# A nanobody on the helical face of an archaeal PH domain

## The surface under the binder

The nanobody covers a mostly helical surface of its target, the YokE-like PH domain-containing protein from Candidatus Bathyarchaeota archaeon. Greasy side chains run through this surface, with acidic and basic ones scattered among them. Everything that follows, structures and outcomes alike, is computed rather than measured, so whether any of these designs really binds is unknown.

Target sequence: MEENEMKETLQEIYIIAKDKNLKIRFFFKGVRYILCINGLIRARDKNFNIVPWSLAFGSKTPYSVLQTISIEKIEVENKDGDIMIFEKLDELISWLKKIRYEK

Starting nanobody: QVQLVESGGGLVQPGGSLRLSCAASGIIFRVALVGWYRQAPGKQRELVARSMRRYPTEYADSVKGRFTISRDNDKSTVYLQMNSLKPEDTAVYYCNILSLGGGGFELEDSWGQGTQVTVSS

In silico complex, binder last:
Amino acid sequence: MEENEMKETLQEIYIIAKDKNLKIRFFFKGVRYILCINGLIRARDKNFNIVPWSLAFGSKTPYSVLQTISIEKIEVENKDGDIMIFEKLDELISWLKKIRYEK
Amino acid sequence: QVQLVESGGGLVQPGGSLRLSCAASGIIFRVALVGWYRQAPGKQRELVARSMRRYPTEYADSVKGRFTISRDNDKSTVYLQMNSLKPEDTAVYYCNILSLGGGGFELEDSWGQGTQVTVSS
């Protein structure tokens, strides 16, 4: 995915997550750190402890992390604690588009 | 930084039309959540219309069928076409754009300074 497309994709995901009160966790292949969207984008370890972003991902922006590191899975948690699991960004985007229409 | 320039307000008779414009710079506009809000004297600010790419446009019930939000991505400009204006539409209208900040870590709300719309005869 091109850099500009990734920036637009992340912006869409973040806006919908804020609107629907969703927590999103990106797990990466061969990487011990997790990119989390919950009000802010933060890094967490596998035990879900917040860690400094630079420790987890160096100088990469969130765009660069999602563009350059292969996704293993994506967890989406709603306000009631229900968790949905996706393997790819396209699946997540399609699902987010669908729930935008639901109350 | 993000800049919003609003225009198009004014005084108009009932039944008339106005088009508000809001030109934005410094944001990822094409996929931003764009909207118009209004505030009448003594009332709280209320949503009029908001739009995001690939999602249904949201309108306040009081303006459905009369107002249309649109955008021109090439000009980074959002519009509000207001037809069949009524005295109760009198308010200061604010442009609002929600977009991801330059670093990519958090969303930023941007607001225009407001433009007065007055509907009276």

Binder numbers simply count along the chain shown; they don't follow an antibody numbering scheme.

In the starting model, CDR1 and CDR2 lie over the target's helical stretch from Glu8 to Asp19. Binder Arg30 pairs with target Glu8, and binder Arg50 with target Asp19. Binder Leu33, Met52 and Leu98 all touch target Ile15. CDR2 also reaches a second helical patch, around Lys97, Arg100 and Tyr101. CDR3 brings Leu100 to Leu10, Gln11, Tyr14 and Tyr63, while its Phe105 sits among Ile41, Trp53 and Pro62.

That is our first parent sequence. Each candidate changes the parent of the moment, and a change is carried forward only if the prediction improves.

## Around Gln11 and Ile15

The first candidate carries Val31→His/Leu100→Gln, one change in CDR1 and one in CDR3. Computed binding goes down sharply, and the parent sequence stays. In the parent, Val31 touches target Glu8 and Gln11, Leu100 reaches Leu10, Gln11, Tyr14 and Tyr63, and both make backbone hydrogen bonds to Gln11. The model offers no reliable placement for the new pair. Both replacements are more polar, which probably suits this partly greasy surface less well, but the two effects can't be separated.

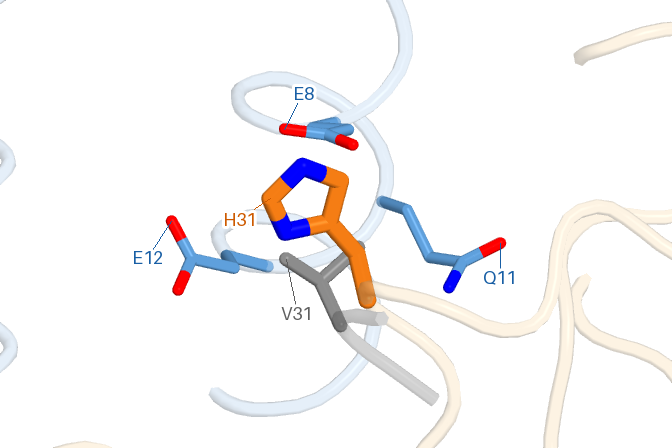
Val31→His laid onto the earlier design's pose: old side chain gray, new one orange, target residues Glu8, Gln11 and Glu12 blue. Only one of the repeated predictions is pictured each time, with dashes for its possible hydrogen bonds; a bond that most other predictions lack is treated as absent in the text.

Next comes Met52→Gln, in CDR2. Predicted affinity falls, and the change is dropped. Met52 rests against target Glu12 and Ile15. Gln52 gives up both contacts for a hydrogen bond to Arg100, and the backbone hydrogen bond from binder Val31 to Gln11 disappears as well. A likely reason is that a polar side chain is a poor substitute for a greasy one beside Ile15.

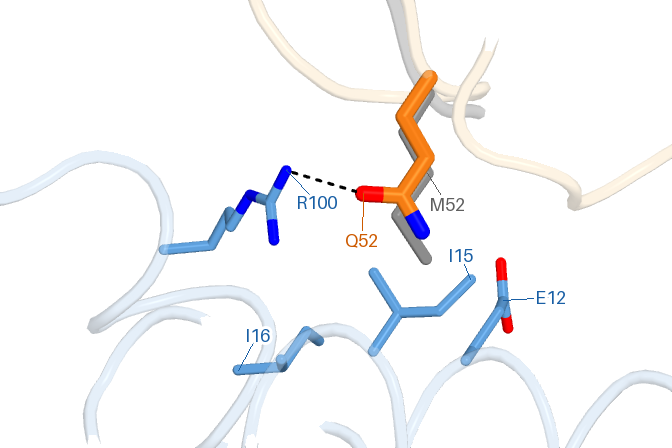
Met52→Gln, with target residues Glu12, Ile15, Ile16 and Arg100.

## CDR3 between Leu40 and Pro62

Now we move along CDR3 to Phe105→Gln. This change is predicted to destabilize the complex, so Phe105 remains. In the parent, the Phe105 ring touches target Ile41, Trp53 and Pro62, while its backbone hydrogen-bonds to Tyr14 and to the backbone of Ile41. The model can't place Gln105 with confidence. The loss of a greasy aromatic ring among greasy neighbours is the plainest explanation.

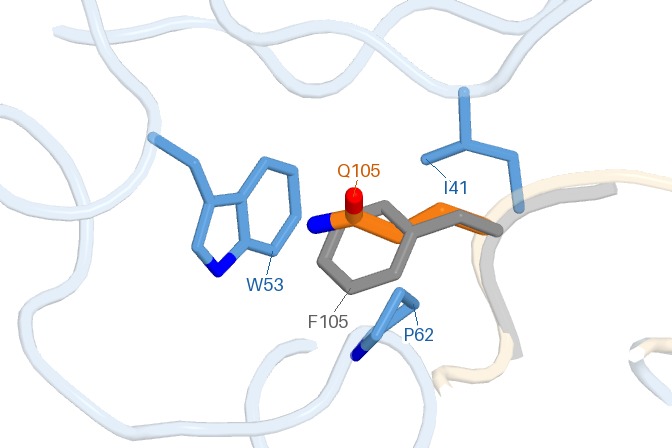
Phe105→Gln, with target residues Ile41, Trp53 and Pro62.

The following candidate changes the next two CDR3 positions together, Glu106→Leu/Leu107→Trp. Computed binding drops a long way, and neither change is kept. Glu106 lies against target Leu40, and Leu107 touches Tyr14, Ile15 and Lys18. No dependable pose comes out for either new residue, so the contacts can't tell us which one does the damage. The added bulk of tryptophan is one possible cause.

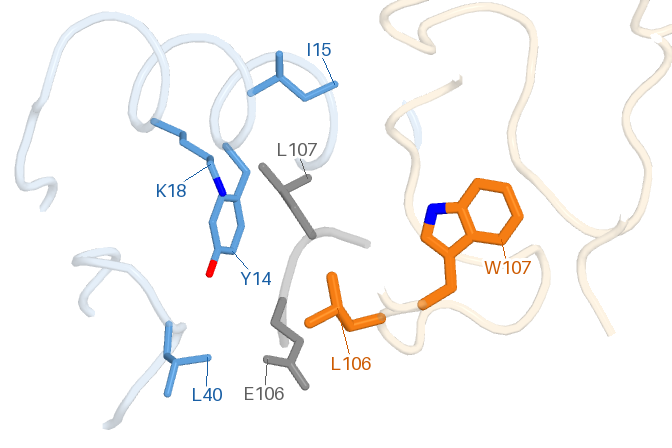
Glu106→Leu/Leu107→Trp laid onto the earlier design's pose, with target residues Tyr14, Ile15, Lys18 and Leu40.

Back at position 105, we try Phe105→Pro. Predicted affinity falls heavily, and the parent sequence holds. The contacts at stake are the same: Ile41, Trp53 and Pro62 around the ring, and the backbone hydrogen bonds to Tyr14 and Ile41. Proline is greasy too, but it is smaller and not aromatic, so it probably can't fill the space that phenylalanine does. Its modelled position is too uncertain to say more.

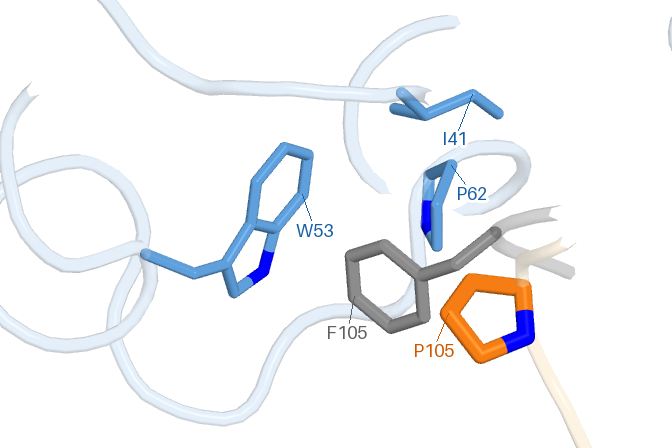
Phe105→Pro, with target residues Ile41, Trp53 and Pro62.

## From the CDR2 edge to the middle of CDR3

In CDR2, the change is Tyr55→Ala. Computed binding stays about where it was, and with no gain the parent sequence is retained. Tyr55 touches target Ile16, Lys97 and Arg100; the much smaller Ala55 keeps only Arg100. Binder Arg53 also moves close to target Lys97, a meeting of like charges. That so much side chain can go at so little predicted cost suggests the tyrosine contributes little here.

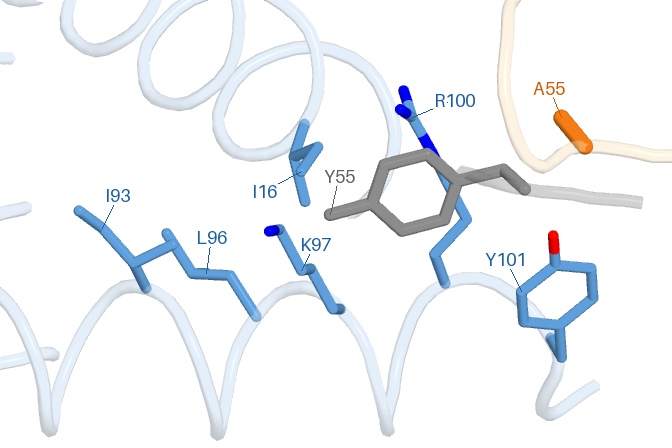
Tyr55→Ala, with target residues Ile16, Ile93, Leu96, Lys97, Arg100 and Tyr101.

Leu100→Asn returns us to the centre of CDR3, this time as a single change. It is predicted to destabilize the complex severely, and Leu100 stays. The leucine sits with target Leu10, Gln11, Tyr14 and Tyr63, and its backbone hydrogen-bonds to Gln11. Asn100 has no trustworthy placement. Asparagine is polar and a poor match for greasy company such as Leu10, which probably accounts for at least part of the loss.

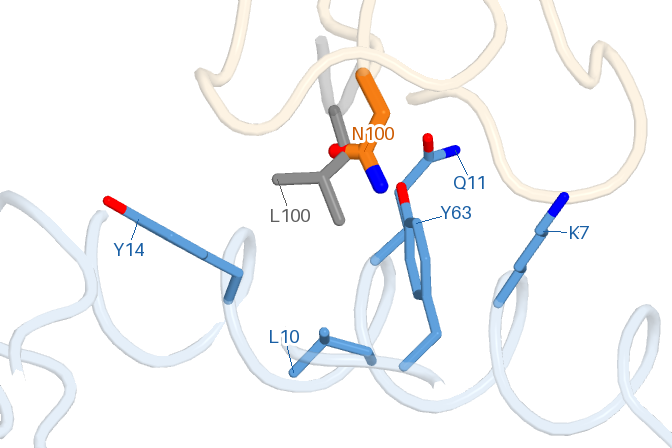
Leu100→Asn laid onto the earlier design's pose, with target residues Lys7, Leu10, Gln11, Tyr14 and Tyr63.

## From Lys7 to Ile15

The next candidate is Gly104→Tyr, also in CDR3. Predicted affinity rises, and Tyr104 joins the parent sequence. Gly104, with no side chain, only grazes target Leu10, Ile41, Pro62 and Tyr63. Tyr104 lies against Lys7, Thr61, Pro62 and Tyr63, and adds a hydrogen bond to Lys7. The likely benefit is simple: a large aromatic side chain with a polar end now covers a surface that glycine left nearly bare.

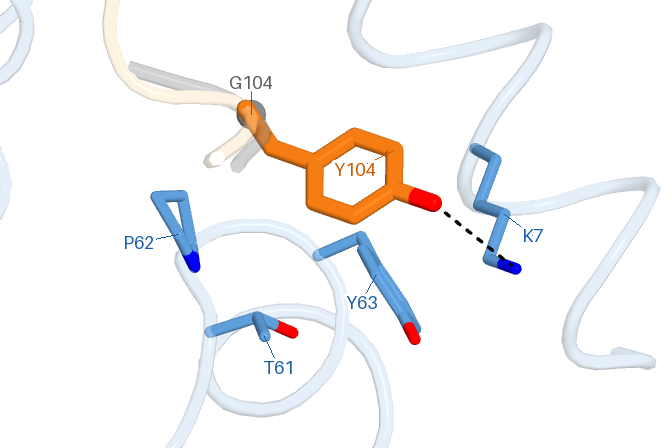
Gly104→Tyr, with target residues Lys7, Thr61, Pro62 and Tyr63.

On this new parent we test Val31→Ala/Ala32→Leu, neighbours in CDR1. Computed binding falls steeply, and both changes are discarded. Val31 touches target Glu8 and Gln11 and makes its backbone hydrogen bond to Gln11, whereas Ala32 has only slight contact with Gln11 and Ile15. The new pair can't be placed reliably. One side chain shrinks and the other grows, so a problem of fit is plausible, but its source stays open.

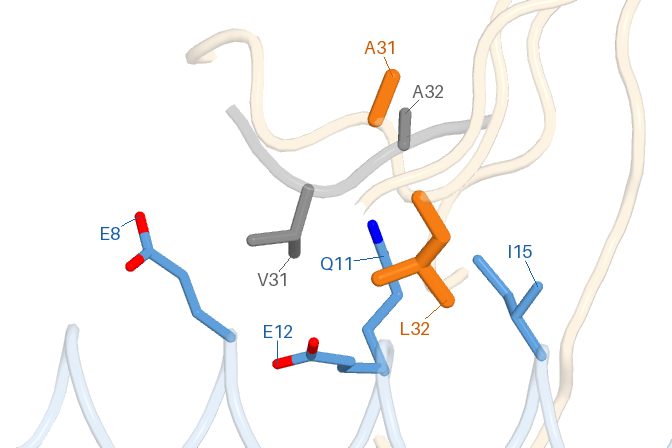
Val31→Ala/Ala32→Leu laid onto the earlier design's pose, with target residues Glu8, Gln11, Glu12 and Ile15.

Another pair follows, Leu33→Tyr/Tyr104→Glu. The complex is predicted to be strongly destabilized, and the parent sequence is unchanged. Leu33, in CDR1, rests against target Ile15; Tyr104 has the contacts with Lys7, Thr61, Pro62 and Tyr63 that we have just met. Neither replacement gets a confident position. Glutamate lacks the aromatic ring, which may matter next to Pro62 and Tyr63, but the share of each change is unknown.

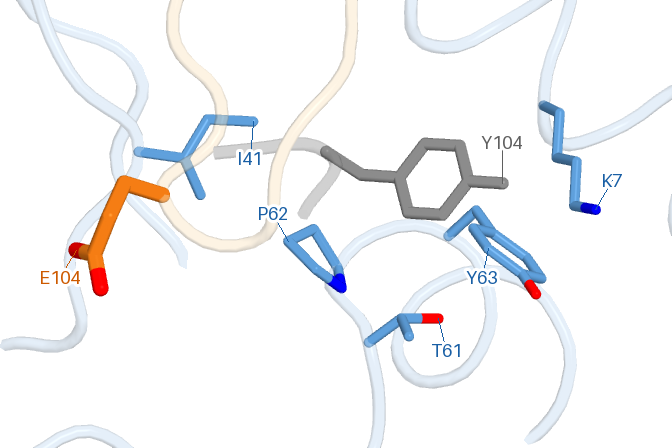
Tyr104→Glu laid onto the earlier design's pose, with target residues Lys7, Ile41, Thr61, Pro62 and Tyr63.

Ser99→Leu sits nearby in CDR3. Predicted affinity plunges, and Ser99 is kept. The serine only skims target Gln11, and so does the leucine. The differences appear in CDR1, where binder Ile28 loses its contacts with target Lys7 and Glu8 and its backbone hydrogen bond to Gln11. The larger side chain may disturb its surroundings without earning any contact of its own.

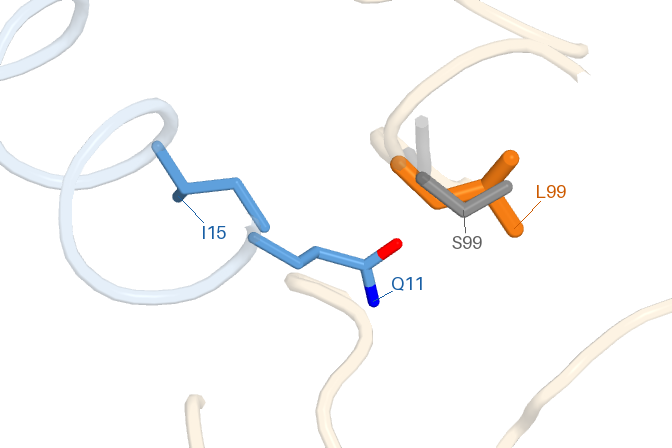
Ser99→Leu, with target residues Gln11 and Ile15.

## Leu40, Ile41 and their neighbours

Position 105 comes up again with Phe105→Trp. Computed binding goes down, and phenylalanine stays. Trp105 keeps every listed contact: Ile41, Trp53 and Pro62, plus both backbone hydrogen bonds. Its neighbour Tyr104, however, no longer touches target Thr61 or Pro62. Tryptophan is aromatic but larger than phenylalanine, so it probably takes up room at its neighbour's expense.

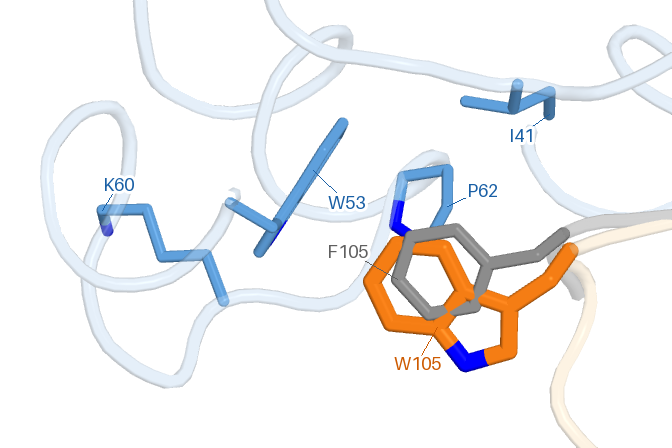
Phe105→Trp, with target residues Ile41, Trp53, Lys60 and Pro62.

Beside it, we try Glu106→Ile. The prediction is a large loss of binding, and Glu106 remains. In the model, the glutamate's contact is with target Leu40, a greasy partner that might seem to welcome isoleucine. Yet Ile106 has no well-defined place, and the contacts don't explain why the change costs so much.

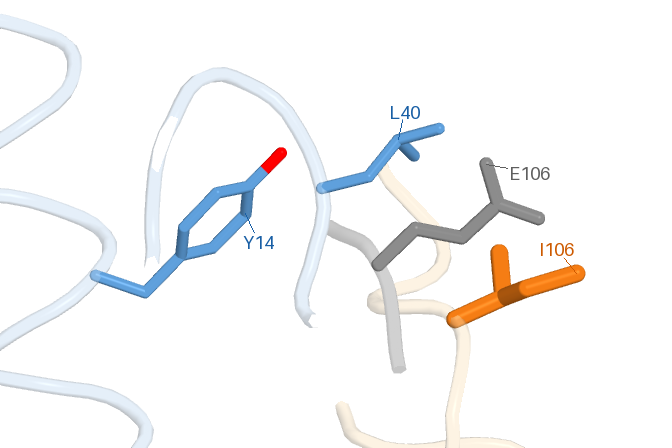
Glu106→Ile, with target residues Tyr14 and Leu40.

Tyr104→Ile then tests the residue carried forward earlier. Predicted affinity falls by a wide margin, and Tyr104 stays. Ile104 still touches target Thr61, Pro62 and Tyr63, but the contact with Lys7 and the hydrogen bond to it are gone. Isoleucine has no polar group to offer Lys7, which probably explains part of the drop.

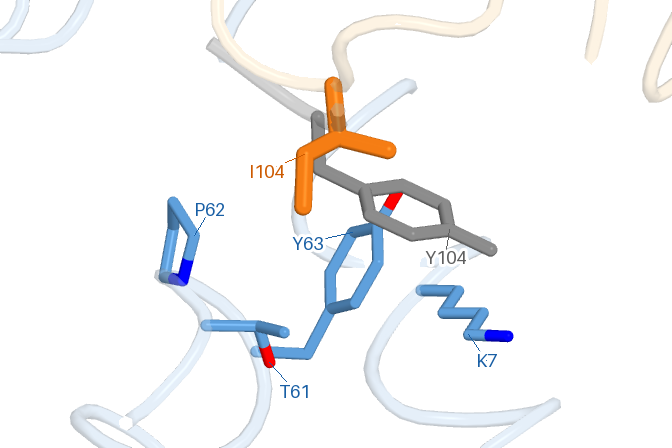
Tyr104→Ile, with target residues Lys7, Thr61, Pro62 and Tyr63.

## Lys97, Asp19 and the chain beside them

In CDR2, the change is Arg54→Trp. Computed binding goes up, and Trp54 enters the parent sequence. Arg54 forms a salt bridge with target Glu12, but lies close to Lys97, which carries the same charge. Trp54 gives up the salt bridge, touches Glu12, Ile16, Ile93 and Lys97, and makes a backbone hydrogen bond to Arg100. Binder Tyr55 also gains a contact and a hydrogen bond with Asp19. Broad aromatic contact without the like charge is a reasonable explanation.

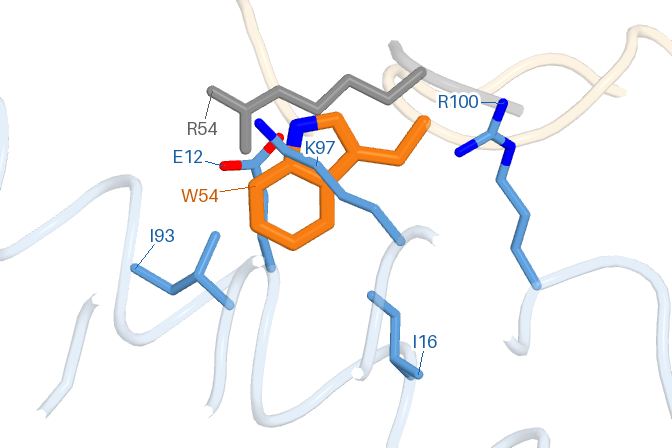
Arg54→Trp, with target residues Glu12, Ile16, Ile93, Lys97 and Arg100.

Leu107→Trp now appears by itself. It is predicted to destabilize the complex badly, and Leu107 is retained. Trp107 still touches Tyr14, Ile15 and Lys18 and even adds a backbone hydrogen bond to Tyr14, while binder Arg53 gains a salt bridge with Glu8. Against that, Phe105 loses its backbone hydrogen bond to Tyr14, Ile28 its contact with Gln11, and Tyr55 its contact with Asp19. Tryptophan's size may be to blame, but these mixed contacts don't account for so large a fall.

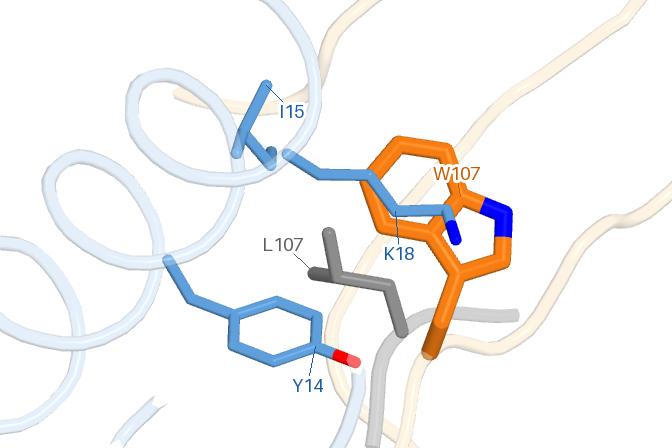
Leu107→Trp, with target residues Tyr14, Ile15 and Lys18.

Then comes Tyr55→Met/Glu106→Tyr, joining CDR2 and CDR3. The pair is predicted to stabilize the complex, and both changes are carried forward. Met55 keeps the contact with target Asp19 but loses Ile16, Arg100 and the hydrogen bond to Asp19. Tyr106 lies against Leu40, which Glu106 only brushed. An aromatic ring probably suits Leu40 better than a charged group does, though the pair was never split, so neither change can claim the gain.

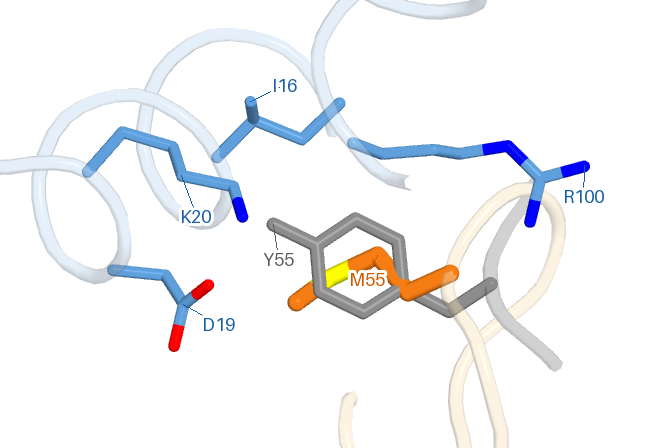
Tyr55→Met, with target residues Ile16, Asp19, Lys20 and Arg100.

## The whole complex

The parent sequence is now the best design overall, and its computed binding is far above that of the starting nanobody. It carries Gly104→Tyr, Arg54→Trp and Tyr55→Met/Glu106→Tyr.

Best design: QVQLVESGGGLVQPGGSLRLSCAASGIIFRVALVGWYRQAPGKQRELVARSMRWMPTEYADSVKGRFTISRDNDKSTVYLQMNSLKPEDTAVYYCNILSLGGGYFYLEDSWGQGTQVTVSS

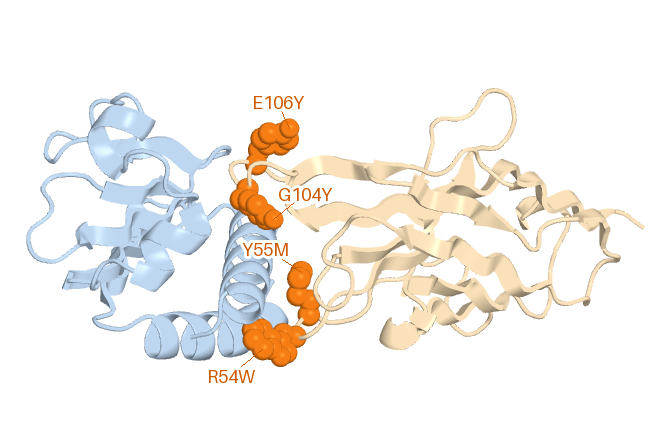
The whole final complex, target pale blue and binder pale orange, with the side chains that differ from the start as orange spheres.

## What this target wants from a binder

The predictions favor a greasy CDR3 centre. Leucine at 100 serves Leu10, Gln11 and Tyr14, and asparagine there is costly. Phenylalanine at 105 suits Ile41, Trp53 and Pro62 better than glutamine, proline or tryptophan. Leucine at 107 is preferred to tryptophan.

At 104, they favor tyrosine, which combines an aromatic ring with a hydrogen bond to Lys7; glycine and isoleucine each lack something it supplies. At 54, tryptophan does better than arginine near Lys97. Methionine at 52 is preferred to glutamine beside Ile15.

Other lessons are looser. Position 55 tolerates alanine, and methionine is accepted there alongside tyrosine at 106. At 106, isoleucine alone is unfavorable, while tyrosine is supported only as part of that pair. Valine at 31 and leucine at 33 look worth keeping, though both were tested only in combinations. Serine at 99 is best left small.

Arginines at 30 and 50 face Glu8 and Asp19 with opposite charge, a sensible match that no candidate tests. Above all, the predictions advise against polar replacements at the greasy centre, and against extra bulk where the fit already looks close.